User: The target is Arabidopsis thaliana LPXK, a probable mitochondrial tetraacyldisaccharide 4'-kinase.

Target sequence: IASSLYGVALQIRRSLYRYSLLQKHRLPVPVISVGNLSWGGNGKTPMVEYISQFLVDSGLTPLILTRGYAGGDEVKMLERHLRGGPVKIGVGANRAATAALFLDKYGCVDSSSLRSFFDLHERAQVWTISEKIGCIILDDGMQHWSLSRDLEIVMLNGLNPWGNGHLMPHGPLREPLLALERADVAVVHHVDLITKQSLRDIENMIQGFKKSIPIFYSKMVPKYLFDVKNARSHVALEALRCASVLCVSAIGSADAFVKSIEMTGAHYVDRLDFSDHHLFEAEDVETMSRRAKGLEHKSNCKPIIVVTEKDYDRDPEILKCLDSYTVLVLCSELQITPILETDVDSFNYTLMKALAAKFYVSS

Starting nanobody, numbered sequentially: QVQLVESGGGVVQPGRSLRLSCAASGFTFSDYAMGWYRQAPGKQRELVASISYGGDYINYADSVKGRFTISRDNSKNTMYLQMNSLKPEDTAVYYCARVQVYETSGKYEVFDYWGQGTQVTVSS

Modelled complex:
């Protein structure tokens, strides 16, 4: 019954926008929305970071807009990764009001400069990155209809793209699958962890709702680790080769995390999974210690405990209580996975083309 | 209509404690970061403390660190300021304020609604 009432509410909202009874705000800079149809593990936050870094490297200053749900562990991770660079991260309940306030504070790049930037020949010129905002990224933006977007990117978890097919609270869907009609680009995440048949089934389902939608593919690529006692440390992945490892996580994609560790060449991999968003407590640290001690006896070597970035960012201090063991944080990056050799260039080109279209007038 | 109502102010001797409360209504309290400001006579309003909607980010002015504690109870729509080891320099009108927008770097915060204020006077 609750899912049915939610579905009716979504239909009423859709009708209000369709008949122009609610208005969308337009912003003077390009707007990219990165969102999903269901909760969990779909690569939304890593994609926001990827696009942010791509824009910075291209000479634009992005503003990321977010609400900071669930105690802000994903916002903490974004901030830690993007700290020291030009990216701005704004938090506020009303995305349109937040955008307006940041544009007023920092200024925005004017239309003629943006038009010049999107000309491919001019991007080869030396050009100073402006402190002014050149693009806005809506983190988790698909369900926020009050802002006009120039590009709607929908992330799908390749391991579980549809859940049970039901809306919240009965299932994990935030909108009916018909909402895929609003997407300009679909990205299937974790494609390295699914079969080719599963990928074809997902593609067929997406194309059933929007036949010509571009579909891209992504995965998380482990890059390095750092010690929880020294966040500035940089430990090569090769440190896990031939080691005994205890994987500890409280995330929605624990299987993906464990598989990433197995692929490093660790000799023995054990796991301790907590529910998604679980905050570690002293009792949990004791459980981790007991499990690690058991693994130590079994393998005749002192194990390394590995956690995810999300688990670290939730409470960096609690993990330091594991004095007897090395505790490392696995740092990964989103990569556009080439099914065709040109897929990376094609994704970046699609981004730029969609944003450029805002500023070109045929005359 | 957004309303923020401060209470708990008064006259106290140096070294004593007070607890301020801010009762919020007219909006979804748990969606907003909140702050305490103060204004002494003839001086500009200054930030005392701020707290994110979930309590994850807390900031204190240097002059109150270690003596004041900000907290919130989202189930009661109330924010608190525990003021220990009060000094005459803490004498001011204390205002509850709602954060409209903040930047994660800490470089930018915007407040959109303010309470009427409650007087705190620290004197012998």
């Amino acid at each position: 019954i609750a899912s049915s009432l939610y579905g009716v509410a979504l239909q009423i909202r859709r009708s209000l926008y369709r008949y122009s009874l609610l208005q969308k705000h337009r912003l003077p800079v390009p707007v990219i929305s990165v969102g999903n149809l269901s909760w969990g593990g779909n690569g939304k936050t890593p994609m926001v970071e990827y696009i942010s870094q791509f824009l910075v490297d291209s000479g634009l200053t992005p503003l990321i807009l977010t609400r900071g749900y669930a105690g802000g562990d994903e916002v903490k991770m974004l901030e830690r990764h993007l700290r020291g660079g030009p990216v701005k991260i704004g938090v506020g309940a009303n995305r349109a009001a937040t955008a307006a306030l940041f544009l007023d504070k920092y200024g925005c790049v004017d239309s003629s400069s943006l038009r010049s930037f999107f000309d491919l020949h001019e991007r080869a010129q030396v050009w100073t990155i402006s402190e002014k905002i050149g693009c806005i990224i809506l983190d988790d933006g698909m369900q926020h209809w009050s802002l006009s977007r120039d590009l709607e990117i929908v992330m799908l978890n390749g391991l579980n793209p549809w859940g049970n097919g039901h809306l919240m609270p009965h299932g994990p869907l935030r909108e009916p699958l018909l909402a895929l009609e609003r997407a300009d680009v679909a990205v299937v995440h974790h494609v390295d962890l699914i079969t080719k048949q599963s990928l074809r089934d997902i593609e067929n389902m997406i194309q059933g709702f929007k036949k010509s939608i571009p579909i891209f593919y992504s995965k998380m690529v482990p890059k390095y680790l750092f010690d929880v006692k020294n966040a500035r440390s940089h430990v090569a992945l090769e440190a896990l080769r031939c080691a005994s490892v205890l994987c500890v996580s409280a995330i929605g994609s624990a299987d993906a995390f464990v598989k990433s560790i197995e692929m490093t060449g660790a000799h023995y991999v054990d796991r301790l999974d907590f529910s998604d968003h679980h905050l570690f407590e002293a009792e949990d640290v004791e459980t981790m210690s007991r499990r690690a001690k058991g693994l130590e006896h079994k393998s005749n070597c002192k194990p390394i405990i590995v956690v995810t970035e999300k688990d670290y960012d939730r409470d960096p201090e609690i993990l330091k209580c594991l004095d007897s063991y090395t505790v490392l944080v696995l740092c990964s990056e989103l990569q556009i996975t080439p099914i065709l050799e040109t897929d990376v260039d094609s994704f970046n080109y699609t981004l730029m083309k969609a944003l450029a279209a805002k500023f070109y007038v045929s005359s | 209509q957004v309303q923020l109502v401060e209470s708990g102010g008064g006259v106290v001797q140096p070294g004593r404690s007070l607890r301020l409360s801010c009762a919020a209504s007219g909006f979804t309290f748990s969606d907003y970061a909140m702050g305490w400001y103060r204004q002494a006579p003839g001086k500009q309003r200054e930030l005392v403390a701020s707290i994110s909607y979930g309590g994850d980010y807390i900031n204190y002015a240097d002059s109150v660190k270690g003596r004041f504690t900000i907290s919130r109870d989202n189930s009661k729509n109330t924010m608190y300021l525990q003021m220990n080891s009060l000094k005459p320099e803490d004498t001011a009108v204390y205002y509850c304020a709602r954060v409209q927008v903040y930047e994660t770097s800490g470089k930018y915060e915007v407040f959109d609604y303010w309470g009427q204020g409650t007087q705190v006077t620290v004197s012998s």

Reply: The structures and binding effects described here, however plausible, are predictions rather than measurements.

User: Should the binder mutant A33Y/Y53S be avoided?

Reply: Yes, predicted binding drops. In CDR2, Ser53 trades the tyrosine's packing against target Gly68 for a hydrogen bond to its backbone, while the binder's new Tyr33 only grazes that glycine. Neither seems to make up for the lost ring.

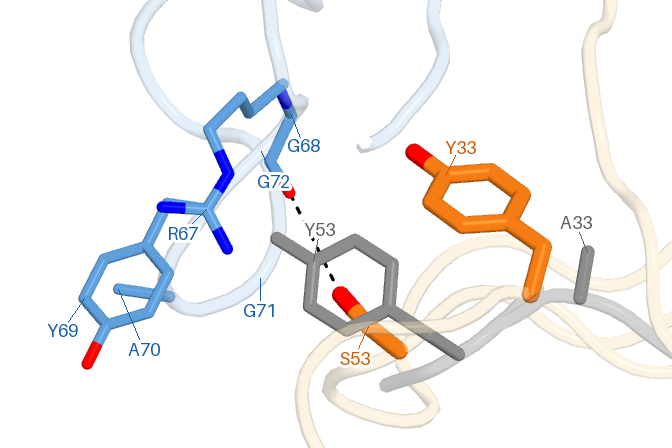
A33Y and Y53S beside target Arg67 to Gly72, with old side chains gray, new ones orange and target residues blue. Only one of the repeated predictions is pictured each time, with dashes for its possible hydrogen bonds; the discussion ignores those that don't recur across predictions.

User: Categorise A33W/Y53S: affinity-enhancing, affinity-reducing, or affinity-neutral.

Reply: Affinity-reducing, as modelled. Binder Trp33 hydrogen-bonds to the backbone of target Gly68 and rests against target Val91, but binder Ser53 hardly reaches the glycine. Despite the added contacts, the start remains the running best.

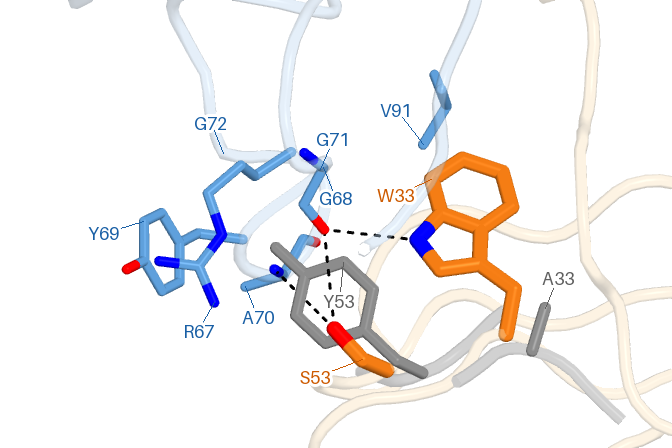
A33W and Y53S with target Arg67 to Gly72 and Val91.

User: What's Y53S/Q100R/Y102W likely to do to binding?

Reply: Likely nothing, so it is not kept. Binder Ser53 loses touch with target Gly68, and Arg100 skims several target residues where glutamine packs against target Leu101. Binder Trp102 preserves the tyrosine's packing and backbone hydrogen bond with target Val91.

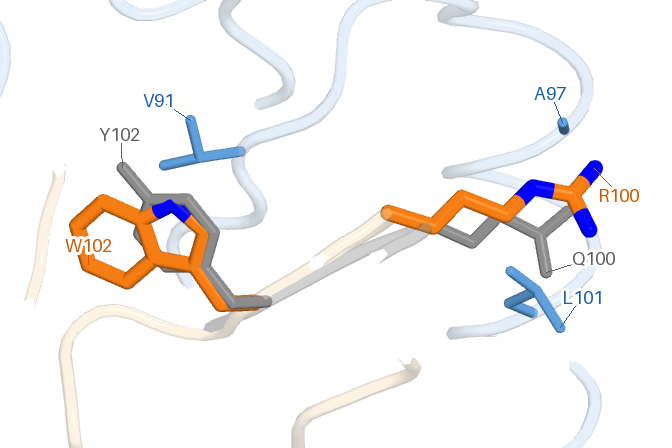
Y102W and Q100R with target Val91, Ala97 and Leu101.

User: Label Y53M/Y102W/E103R/T104W as gain, loss, or neutral for binding.

Reply: A large predicted loss. In the running best, binder Glu103 hydrogen-bonds to target Tyr106, and binder Thr104 lies against target Glu79 and Ile89. Reversing a charge and adding bulk there may disrupt CDR3, but the mutant cannot be placed reliably, so the cause is unclear.

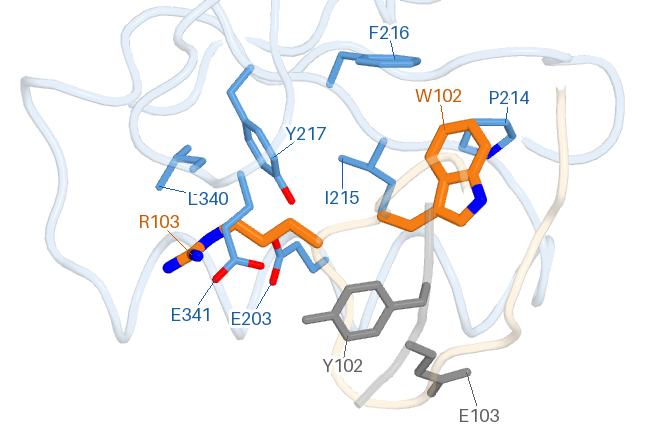
E103R and Y102W, with the old binder laid onto the new pose, near target Glu203, Phe216 and Tyr217.

User: Should S50L/Y53S/Y102W/S105R/E109R be avoided?

Reply: No, it boosts predicted binding and becomes the running best. Binder Arg105 forms a salt bridge with target Glu79 where serine has no steady contact, and the binder's unchanged Asp56 gains hydrogen bonds with target Gly72 and Lys76. Binder Trp102 holds target Val91, Ser53 only brushes the target, and Leu50 and Arg109 stay clear of it. No single replacement can take the credit.

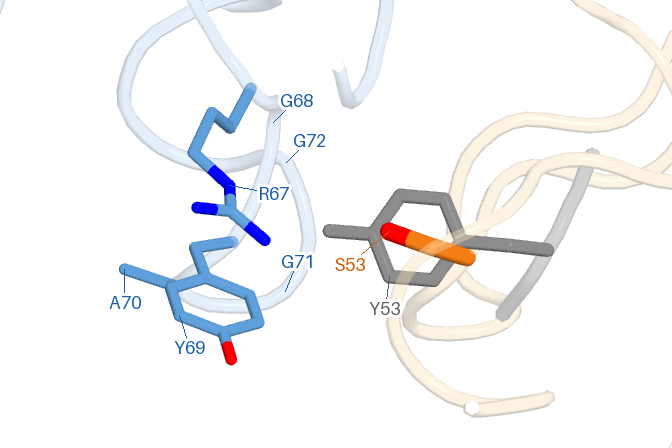
Y53S beside target Arg67 to Gly72.

User: How would you categorise A33L/Y57W/R105S for affinity?

Reply: Affinity-reducing, by prediction. Binder Leu33 and Trp57 gain packing against target Val91 and Lys76, respectively. However, the salt bridge to target Glu79 disappears and binder Asp56 and Val110 lose contacts, which together may outweigh the additions.

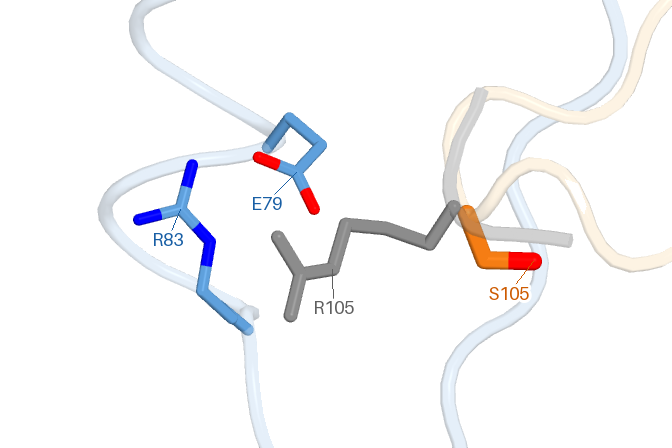
R105S with target Glu79 and Arg83.

User: What's G54N/T104F likely to do?

Reply: Likely nothing to binding, so the running best stands. Binder Asn54 now meets target Tyr69. Binder Phe104 keeps the backbone hydrogen bond with target Ile89 and adds packing against target Lys76 and Glu79, but loses threonine's hydrogen bond to that glutamate. With some packing lost elsewhere, the changes may cancel.

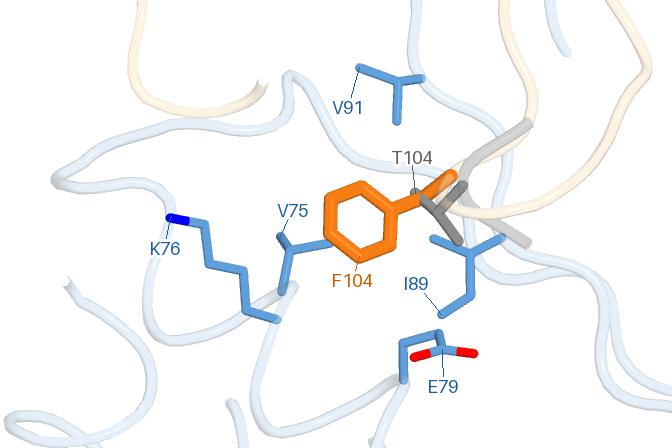
T104F, with the old binder laid onto the new pose, among target Val75, Lys76, Glu79 and Ile89.

User: Label Y32R as gain, loss, or neutral.

Reply: Neutral in the predictions, and not kept. Binder Tyr32 leans on target Ala93, which arginine scarcely reaches. Shifts in CDR2 may compensate: it gains hydrogen bonds to the backbone of target Ala70 and Gly71 while losing one to Gly72.

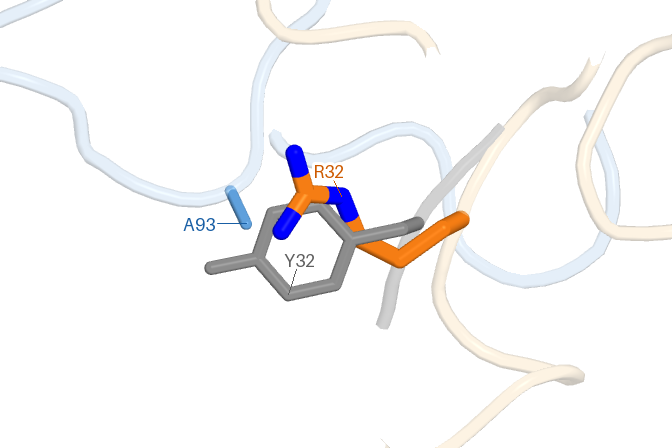
Y32R beside target Ala93.

User: Should S30R/R105S be avoided?

Reply: No, computed binding improves, making this the running best. The contacts do not explain why. Binder Arg30 has no steady partner, whereas serine grazes target Tyr69, and binder Ser105 gives up the salt bridge to target Glu79. That bridge appears dispensable.

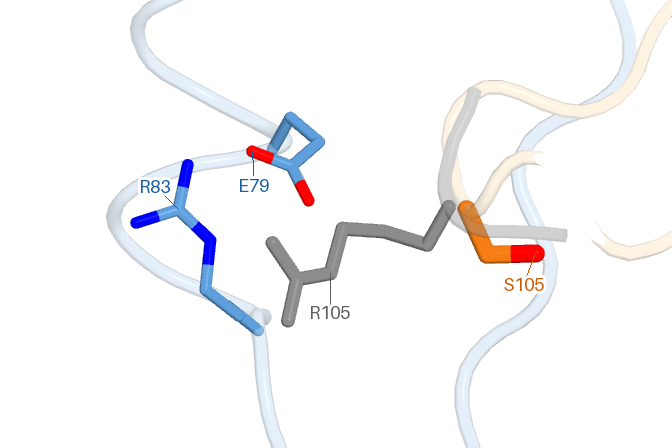
R105S with target Glu79 and Arg83.

User: Categorise R30S/Y57T by its effect on affinity.

Reply: Affinity-reducing, as computed. Binder Thr57 settles against target Lys76, which the tyrosine only brushes, and binder position 30 has no steady contact either way. These contacts leave the decline unexplained.

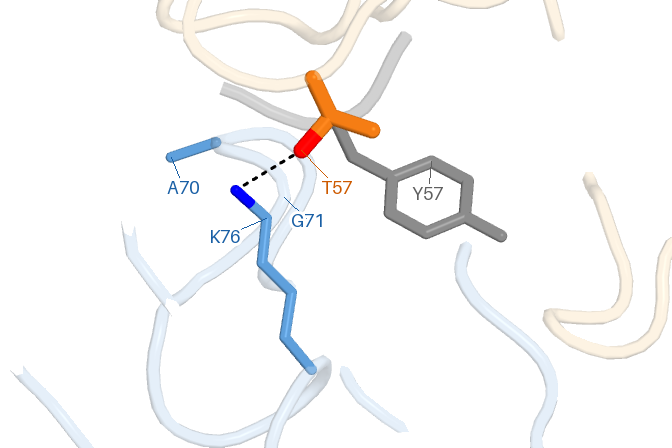
Y57T with target Ala70, Gly71 and Lys76.

User: What's R30S/G35A/Q100K likely to do to binding?

Reply: Likely diminish it slightly. Binder Lys100 lies against target Leu101 as glutamine does, and binder positions 30 and 35 remain off the interface, so no clear cause emerges.

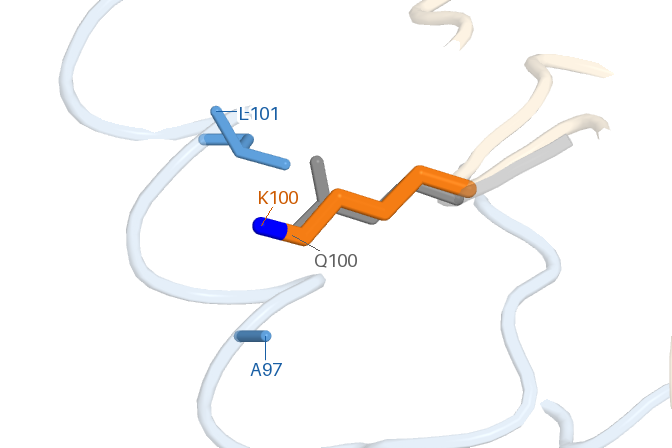
Q100K with target Ala97 and Leu101.

User: Label L50F/Y57W/Q100K as gain, loss, or neutral.

Reply: A predicted gain, and the new running best. Where binder Tyr57 only grazes target Lys76, tryptophan spreads across Val75, Lys76 and Glu79 of that helix. Its broad ring plausibly suits the valine and the carbon stems of the charged side chains. Binder Lys100 stays on target Leu101, and binder Phe50, like leucine, has no steady contact. Y57W also appears in an earlier losing mutant, so any benefit may depend on the accompanying replacements.

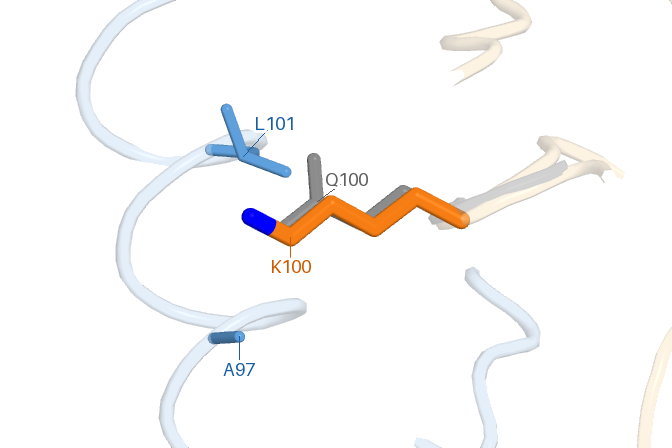
Q100K beside target Ala97 and Leu101.

User: Should W102V be avoided?

Reply: Yes, predicted binding drops sharply. Binder Val102 retains the packing and backbone hydrogen bond with target Val91, but binder Trp57 slips off target Val75 and Glu79, and binder Tyr108 loses its hydrogen bond to the backbone of target Leu101. Binder Asp56 also nears the like-charged target Asp73. A large ring at 102 may therefore brace the surrounding interface.

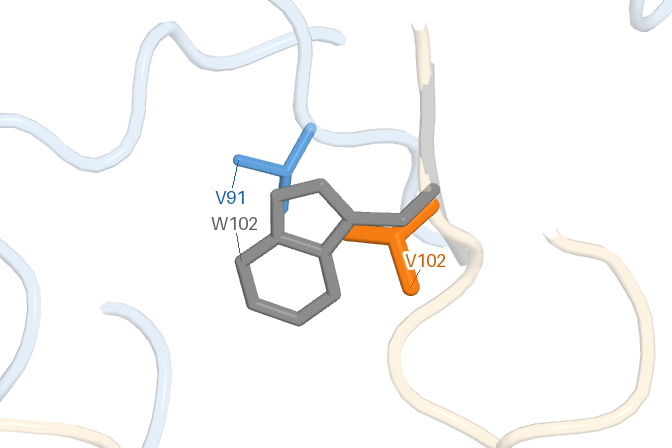
W102V beside target Val91.

User: Which affinity category fits R30S/G35S?

Reply: Affinity-neutral, as modelled, so it is not kept. Neither binder position steadily touches the target before or after, and the result suggests Arg30 is not essential here.

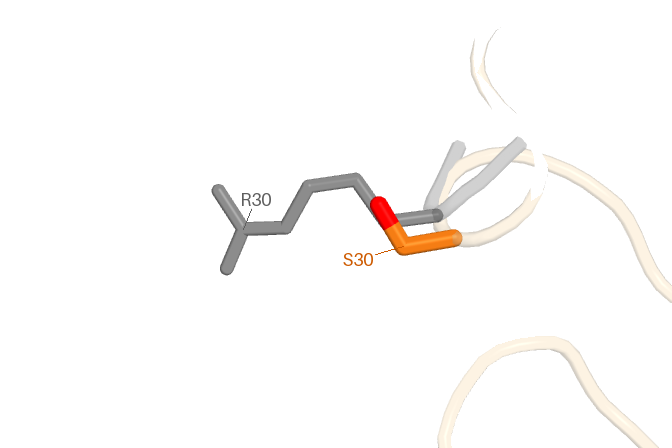
R30S, with no target residue close enough to draw.

User: Which design is best overall, and what does this target want?

Reply: The best carries S30R, S50F, Y53S, Y57W, Q100K, Y102W and E109R. It is predicted to bind far better than the start, with a confidently modelled interface.

Final sequence: QVQLVESGGGVVQPGRSLRLSCAASGFTFRDYAMGWYRQAPGKQRELVAFISSGGDWINYADSVKGRFTISRDNSKNTMYLQMNSLKPEDTAVYYCARVKVWETSGKYRVFDYWGQGTQVTVSS

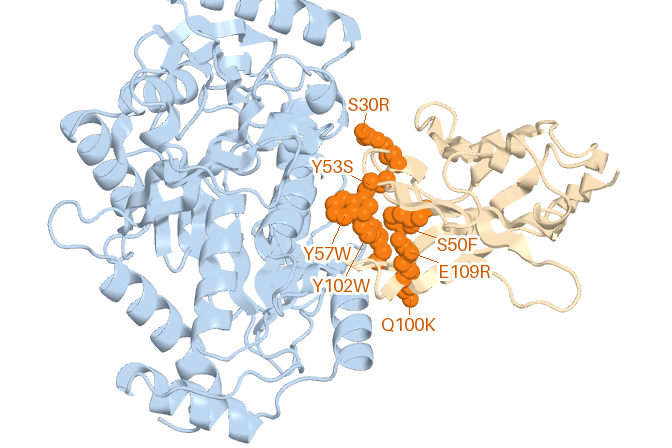
The final complex, with the target pale blue, the binder pale orange and side chains that differ from the start as orange spheres.

The predictions favor a CDR3 whose backbone pairs with the target strand at Ile89 and Val91, using threonine or phenylalanine at binder position 104 and a large aromatic at 102. Binder Lys100, Val101, Glu103 and Tyr108 cover the target helix from Thr98 to Tyr106, combining nonpolar packing with hydrogen bonds from the last two.

Outside CDR3, the favored design keeps acidic Asp31 opposite target Arg67, Tyr32 against target Ala93, and Asp56 and a broad Trp57 on the target helix around Lys76. A salt bridge to target Glu79 seems optional.

The predictions disfavor shrinking binder position 102 to valine, pairing a bulky aromatic at 33 with Ser53, and the combination containing Arg103 and Trp104. Extra contacts alone do not ensure better predicted binding.